# Antibody contacts around a loop lysine of a DUF2726 protein

A loop lysine stood out on the target, a DUF2726 domain-containing protein from Gilliamella apicola: the starting antibody Fv surrounded it with CDR-H3 side chains and backbone hydrogen bonds. All structures and binding outcomes here were predicted by modelling, not measured.

Target: MTKPEQILFDRLKKAYPQENYTIGYKVALNRLVKPKHPNNKKRFELSKKIGSKSIDFVITDLSSKLLFLIELDDNSHNNQNAQKRALQKNKILENAGLKLYRFNVKSMPTVDELKVLLQNKEKSISA

Starting Fv, numbered sequentially along each chain: VH: EVQLVESGGGLVQPGGSLRLSCAASGYTYGSEVANWVRQAPGKGLEWVGRILENVQIAQYSGKFKGRFTISADTSKNTAYLQMNSLRAEDTAVYYCARLDTYSDDWKLVWGQGTLVTVSS VL: DIQMTQSPSSLSASVGDRVTITCRSSQSLLIYEGEYLLEWYQQKPGKAPKLLIYKASSLESGVPSRFSGSGSGTDFTLTISSLQPEDFATYYCFQNYETPYTFGQGTKVEIK

Predicted starting complex, target first:
């Protein structure tokens, strides 16, 4: 776990205490989504796109219900290939109906900002 | 090359309201945070707040007690600072500063500032 | 909250002098592998702040090489190796490690 990932993990533990939540680190994407398509070739292509990818953080409740996902980006010098991979991952998760939040290490969310992710209605957070 | 233009400053009476705008140009991908910073005449720089644009969550310095609201319209690459119940001590140059996530560096890109004067 | 303490509040020096300004944070600004979220700004009257140094030691494009930043953990230094007439300004350190983001109080540099 990198230092930025450790910082975010510590903040997640404060925002989502392990008494009520589970926080997964580097969870394989194929554990979160399964390719479903009647065409064998399409199903194989989807499986290939999913098979090597992971999600930095996965937050679930105690019933293993998936609440949301977090990706922490650490390099904005990314070329077009890195941008394509991020967009592809976003689309896979969107098609599966999973909430993905993307943050940059240059502007990591605070504990209070992380708490708001489940509330969805918070327009601002007072310090 | 990102450029920021603040607008909306001017003269307002105490108790009044004013909305500042910060329009970004150059590119839009990867810009995730907008900050507002102010400087009263003869004083130092003071962080007002920020918005995480991808999740529309704002945070503020506690000094402002809910009088200020930061929002963003990502389709227009524009962040806003809504100031209500203005006081004489809110007189300052207001800067917008945005994180450029396309570059290899960690710098904020700053606008030129817009002057807000609160006086009768 | 992270407090940023800057020293000195003002200084006078001659053209050609080596100038050192210090900044101390109330907690570590380390993000990873020797990188610290600490910036140095120069500001002249009536102008927006100008970035000099980011990540504690990285020189911004177009900034003269006489400016350098150093330090680690909680203690950081801006150095001007040979002060020039155009370096009359107020200098600020700034942390963007966690909110609320905070500036040092500033150091006014005056040339004798």

## CDR-H3 and the light-chain loops

The first mutant carried threonine in place of heavy-chain Ser103 and proline in place of heavy-chain Trp106, and was predicted to be an improved binder. Tryptophan's packing against target Val105 and Lys106 gave way to a backbone hydrogen bond to that lysine, while heavy-chain positions 100 and 103 lost theirs. Proline may have stiffened the loop, but neither change was isolated. This mutant became the reference.

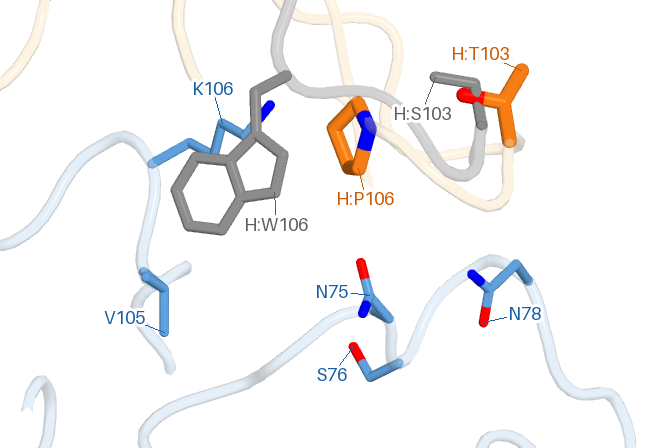
Heavy-chain Pro106 and Thr103 (orange) and the old side chains (gray) are shown with target Asn78, Val105 and Lys106 (blue). Only one of the repeated predictions is pictured each time, with dashes for its possible hydrogen bonds; the description keeps to bonds found in a majority of the models.

With serine in place of heavy-chain Thr103 and phenylalanine in place of light-chain Tyr32, predicted binding was far weaker than in the reference. Tyrosine had touched target Pro4 and Val105 and hydrogen-bonded to Asp74. Phenylalanine cannot make that bond, but without a reliable model of the complex the cause remained uncertain.

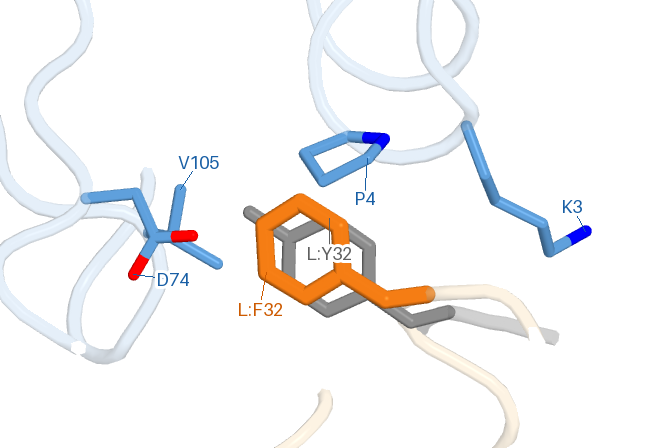
Phenylalanine replaces light-chain Tyr32, shown with target Pro4, Asp74 and Val105.

Serine in place of heavy-chain Thr103, now with leucine in place of light-chain Ile31, weakened predicted binding. Leucine kept isoleucine's contacts with target Pro4 and Val105, while serine lost a marginal contact with target Asn78. These small differences did not clearly explain the decline.

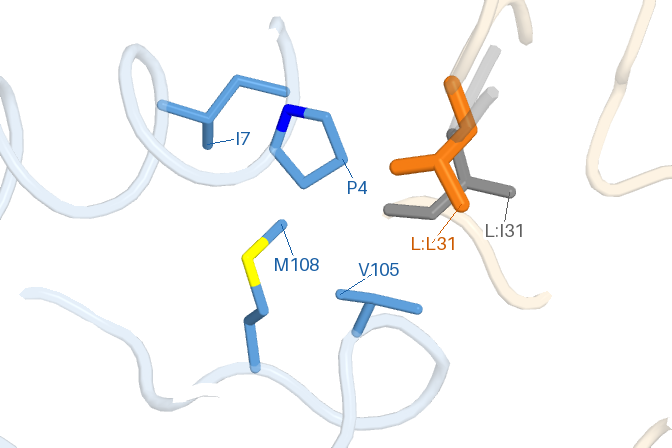
Leucine replaces light-chain Ile31, shown with target Pro4 and Val105.

The next mutant placed serine at light-chain Tyr32 and aspartate at light-chain Gly34, and the computed outcome was an improvement. Serine retained only target Pro4 among tyrosine's partners, so the hydrogen bond to Asp74 appeared dispensable. Aspartate found no stable partner, leaving the gain unexplained. Both changes were kept.

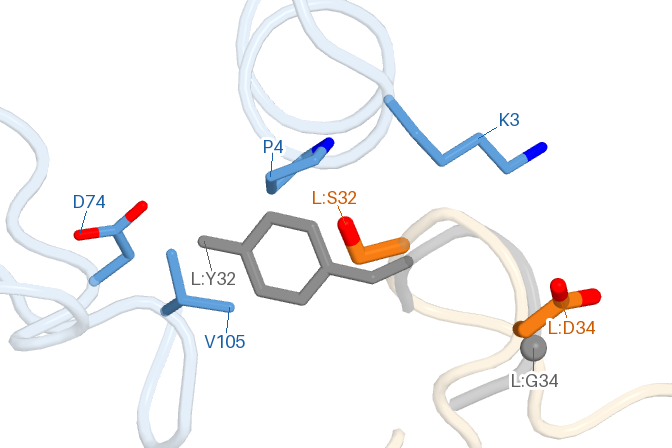
Light-chain Ser32 and Asp34 replace tyrosine and glycine, shown with target Pro4 and Asp74.

With arginine in place of light-chain Lys55, the modelled complex was far less stable. Lysine had grazed target Lys106, whereas arginine grazed target Ile7, and light-chain Ile31 lost contact with target Val105. This suggested that the bulkier cation shifted the binder's placement.

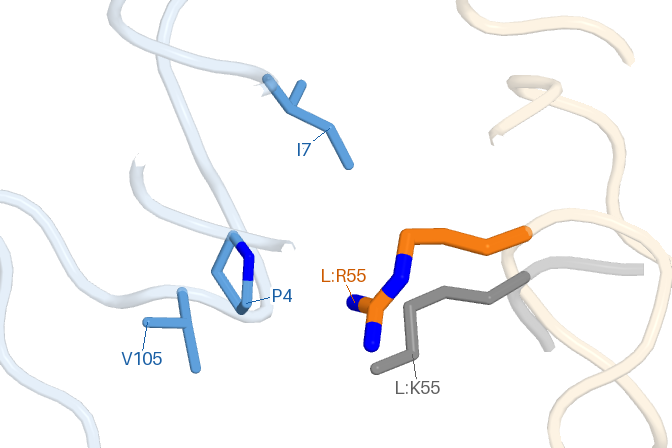
Arginine replaces light-chain Lys55, with the old binder overlaid on the new pose beside target Pro4, Ile7 and Val105.

Phenylalanine in place of light-chain Leu37 and proline in place of light-chain Glu39 gave a binder predicted to be severely impaired. Leucine had rested against target Lys106, glutamate had made no consistent contact, and the mutant could not be placed reliably. The ring may have crowded the lysine, or proline may have distorted the supporting backbone.

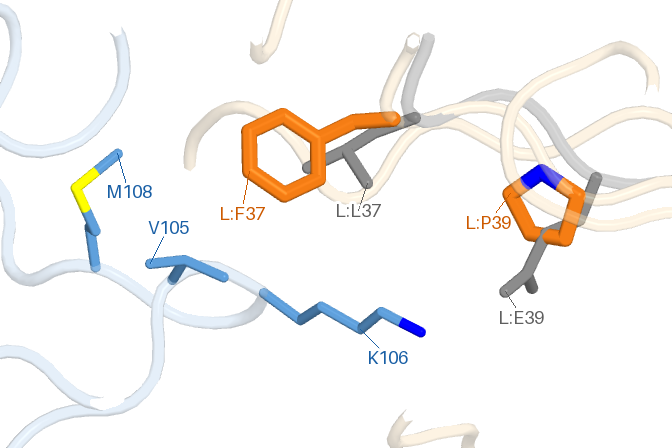
Light-chain Phe37 and Pro39 replace leucine and glutamate, shown with target Val105, Lys106 and Met108.

## The heavy chain along target Glu113 and Lys106

In the mutant with tyrosine in place of heavy-chain Ile57 and serine in place of heavy-chain Thr101, binding was computed to be much weaker. Tyrosine kept contact with target Glu113 and Val116 and added Asp112, but heavy-chain Val55 lost target Tyr101. Serine kept a backbone hydrogen bond to target Asn78 but lost the one to Asn75. Either loss could have contributed.

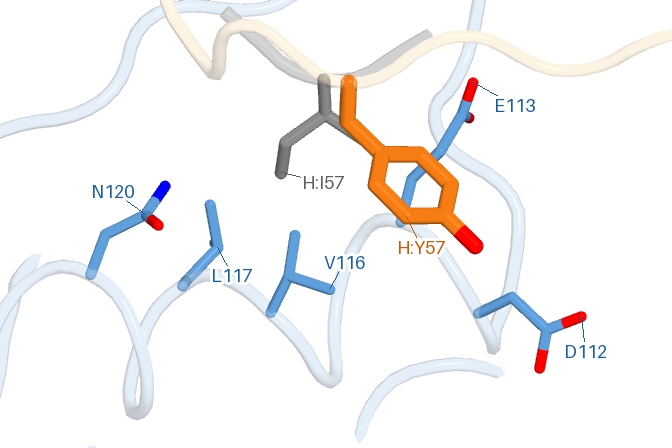
Tyrosine replaces heavy-chain Ile57, shown with target Asp112, Glu113 and Val116.

The predicted consequence of phenylalanine in place of heavy-chain Arg50 and serine in place of light-chain Leu37 was greatly weakened binding. Arginine had formed a salt bridge with target Glu113 and a hydrogen bond to the Met108 backbone, neither possible for phenylalanine. Serine also offered less packing surface to target Lys106. No dependable structure emerged to distinguish these explanations.

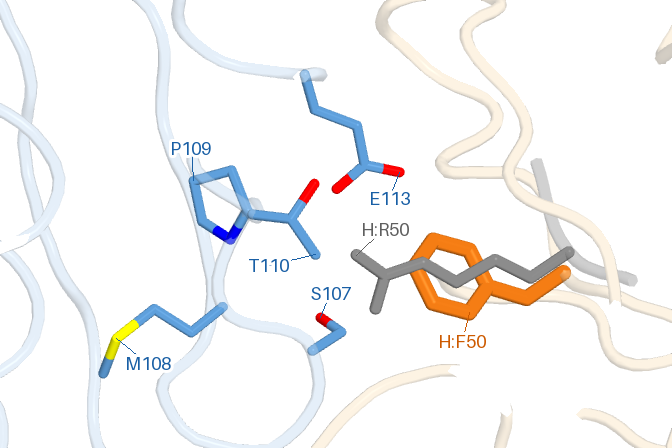
Phenylalanine replaces heavy-chain Arg50, with the mutant overlaid on the earlier pose beside target Met108 and Glu113.

Glycine was put in place of heavy-chain Asp105, and predicted binding declined steeply. Aspartate had only brushed target Asn75 and Lys106, yet the mutant had no well-defined binding arrangement. Glycine may have loosened CDR-H3 or removed a helpful negative charge near the lysine.

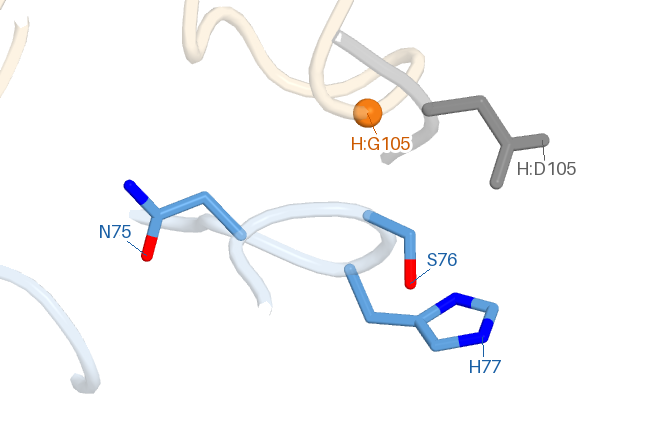
Glycine replaces heavy-chain Asp105, shown with target Asn75, Ser76 and His77.

With asparagine in place of heavy-chain Gln59, the complex was predicted to be more stable. The shorter amide stayed against target Glu113 and moved its hydrogen bond from target Thr110 to that glutamate, plausibly complementing the salt bridge from heavy-chain Arg50. The change entered the reference.

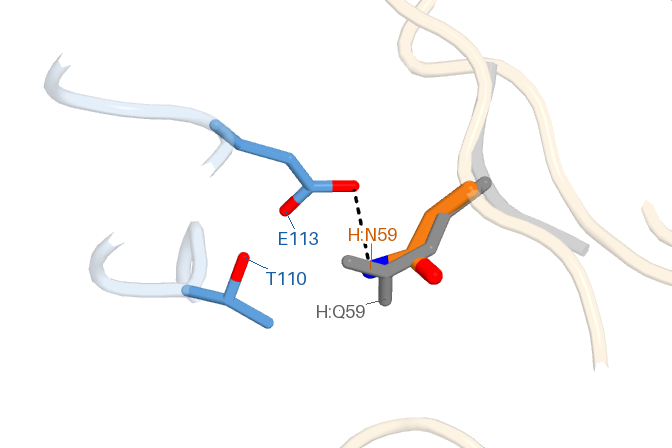
Asparagine replaces heavy-chain Gln59, shown with target Thr110 and Glu113.

## Both chains across the site

A mutant with histidine in place of heavy-chain Tyr29 and asparagine in place of light-chain Lys55 was computed to be a better binder. Lys55 had lain close to the likewise positive target Lys106, which neutral asparagine touched only lightly. Relief of repulsion was a plausible cause, although position 29, without a lasting contact in either form, may have acted indirectly. Both changes were carried forward.

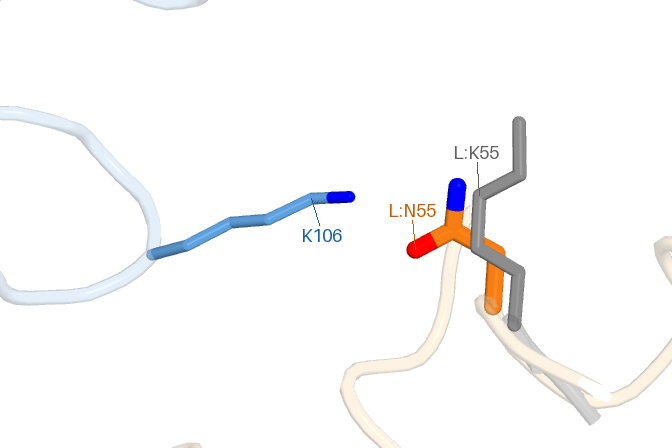
Asparagine replaces light-chain Lys55, shown with target Lys106.

With serine in place of heavy-chain Thr101 and phenylalanine in place of light-chain Ile31, expected binding was far weaker than in the reference. Backbone hydrogen bonds from heavy-chain positions 101 and 103 moved from target Asn75 to Asn78. Phenylalanine met target Ile7 instead of Val105, while light-chain Leu30 and Tyr97 lost target Lys3 and Ile7, respectively, suggesting a displaced interface.

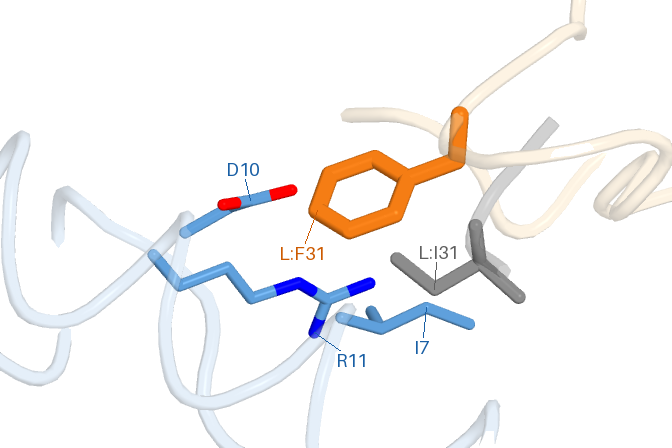
Phenylalanine replaces light-chain Ile31, with the old binder overlaid on the new pose beside target Ile7, Asp10 and Arg11.

Isoleucine in place of heavy-chain Val33 and glycine in place of heavy-chain Pro106 sharply weakened modelled binding. Isoleucine preserved contact with target Ser107, but glycine lost proline's packing and backbone hydrogen bond with target Lys106 and merely skimmed Asn75. Heavy-chain Leu99 also left the lysine, consistent with a slacker CDR-H3.

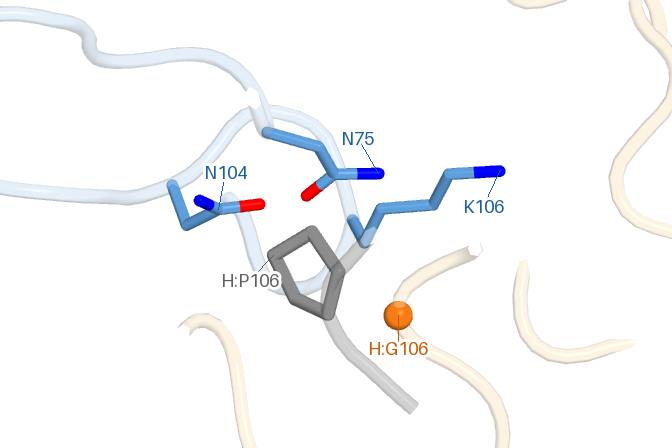
Glycine replaces heavy-chain Pro106, shown with target Asn75, Asn104 and Lys106.

Asparagine was put in place of heavy-chain Arg50 and arginine in place of heavy-chain Asn59, and the predicted outcome was a large decline. Both original residues had engaged target Glu113, and Arg50 had also bonded to the target backbone at Ser107 and Met108. The swap yielded no trustworthy pose, suggesting that the position of the charge mattered.

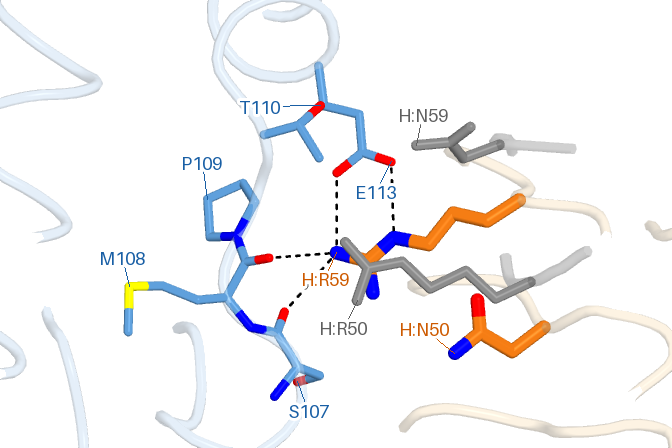
Heavy-chain Asn50 and Arg59 replace arginine and asparagine, shown with target Ser107, Met108 and Glu113.

With tryptophan in place of heavy-chain Asp105 and threonine in place of light-chain Ser32, the computed complex was much less stable. Glancing contacts became closer packing, tryptophan against target Lys106 and threonine against target Pro4, so contacts did not explain the loss. As with glycine at this heavy-chain position, aspartate's charge or influence on loop shape may have been missed.

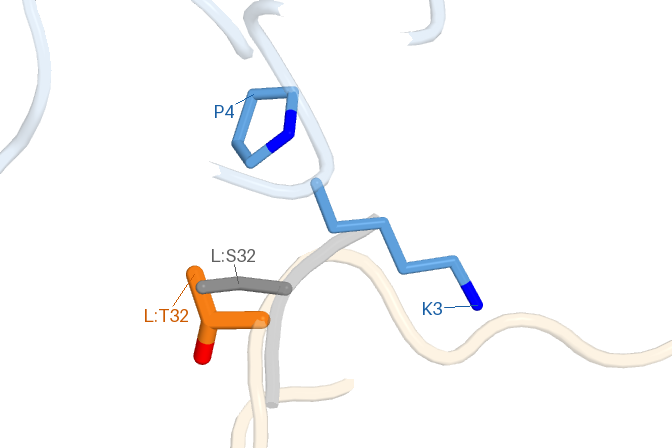
Threonine replaces light-chain Ser32, shown with target Lys3 and Pro4.

## The whole interface

The best design combined heavy-chain His29, Asn59, Thr103 and Pro106 with light-chain Ser32, Asp34 and Asn55. It was predicted to bind far better than the starting Fv, with a confidently modelled interface.

Final Fv: VH: EVQLVESGGGLVQPGGSLRLSCAASGYTHGSEVANWVRQAPGKGLEWVGRILENVQIANYSGKFKGRFTISADTSKNTAYLQMNSLRAEDTAVYYCARLDTYTDDPKLVWGQGTLVTVSS VL: DIQMTQSPSSLSASVGDRVTITCRSSQSLLISEDEYLLEWYQQKPGKAPKLLIYNASSLESGVPSRFSGSGSGTDFTLTISSLQPEDFATYYCFQNYETPYTFGQGTKVEIK

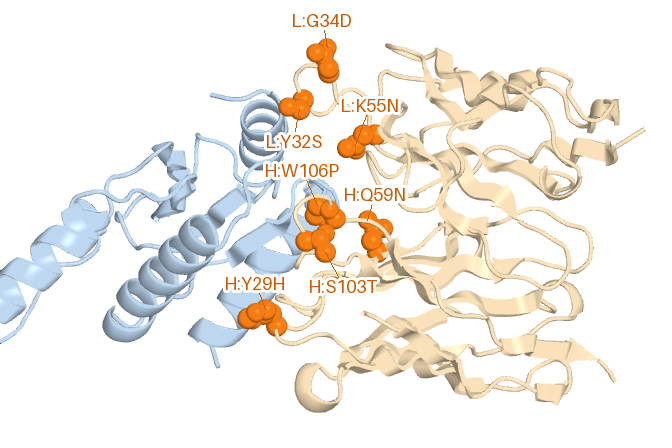
The final complex is shown with the target pale blue, the binder pale orange and the changed side chains as orange spheres.

The predictions favored a cation at heavy-chain position 50 and a short amide at 59, both directed at target Glu113. Nearby, aliphatic heavy-chain Leu52, Val55 and Ile57 covered target Pro109, Tyr101, Phe103, Val116 and Leu117. Around target Lys106, they favored packing from heavy-chain Leu99 and Pro106 and light-chain Leu37, with aspartate at heavy-chain 105 and a neutral amide at light-chain 55. Light-chain Ile31, Tyr97 and Glu98 supplied aliphatic, aromatic and acidic partners for target Val105, Ile7 and Arg11.

Single changes argued against arginine at light-chain 55 and glycine at heavy-chain 105. Less certainly, because the changes came in pairs, the predictions disfavored removing heavy-chain Arg50 or Pro106, or putting aromatic rings in place of heavy-chain Ile57 or light-chain Ile31 and Leu37.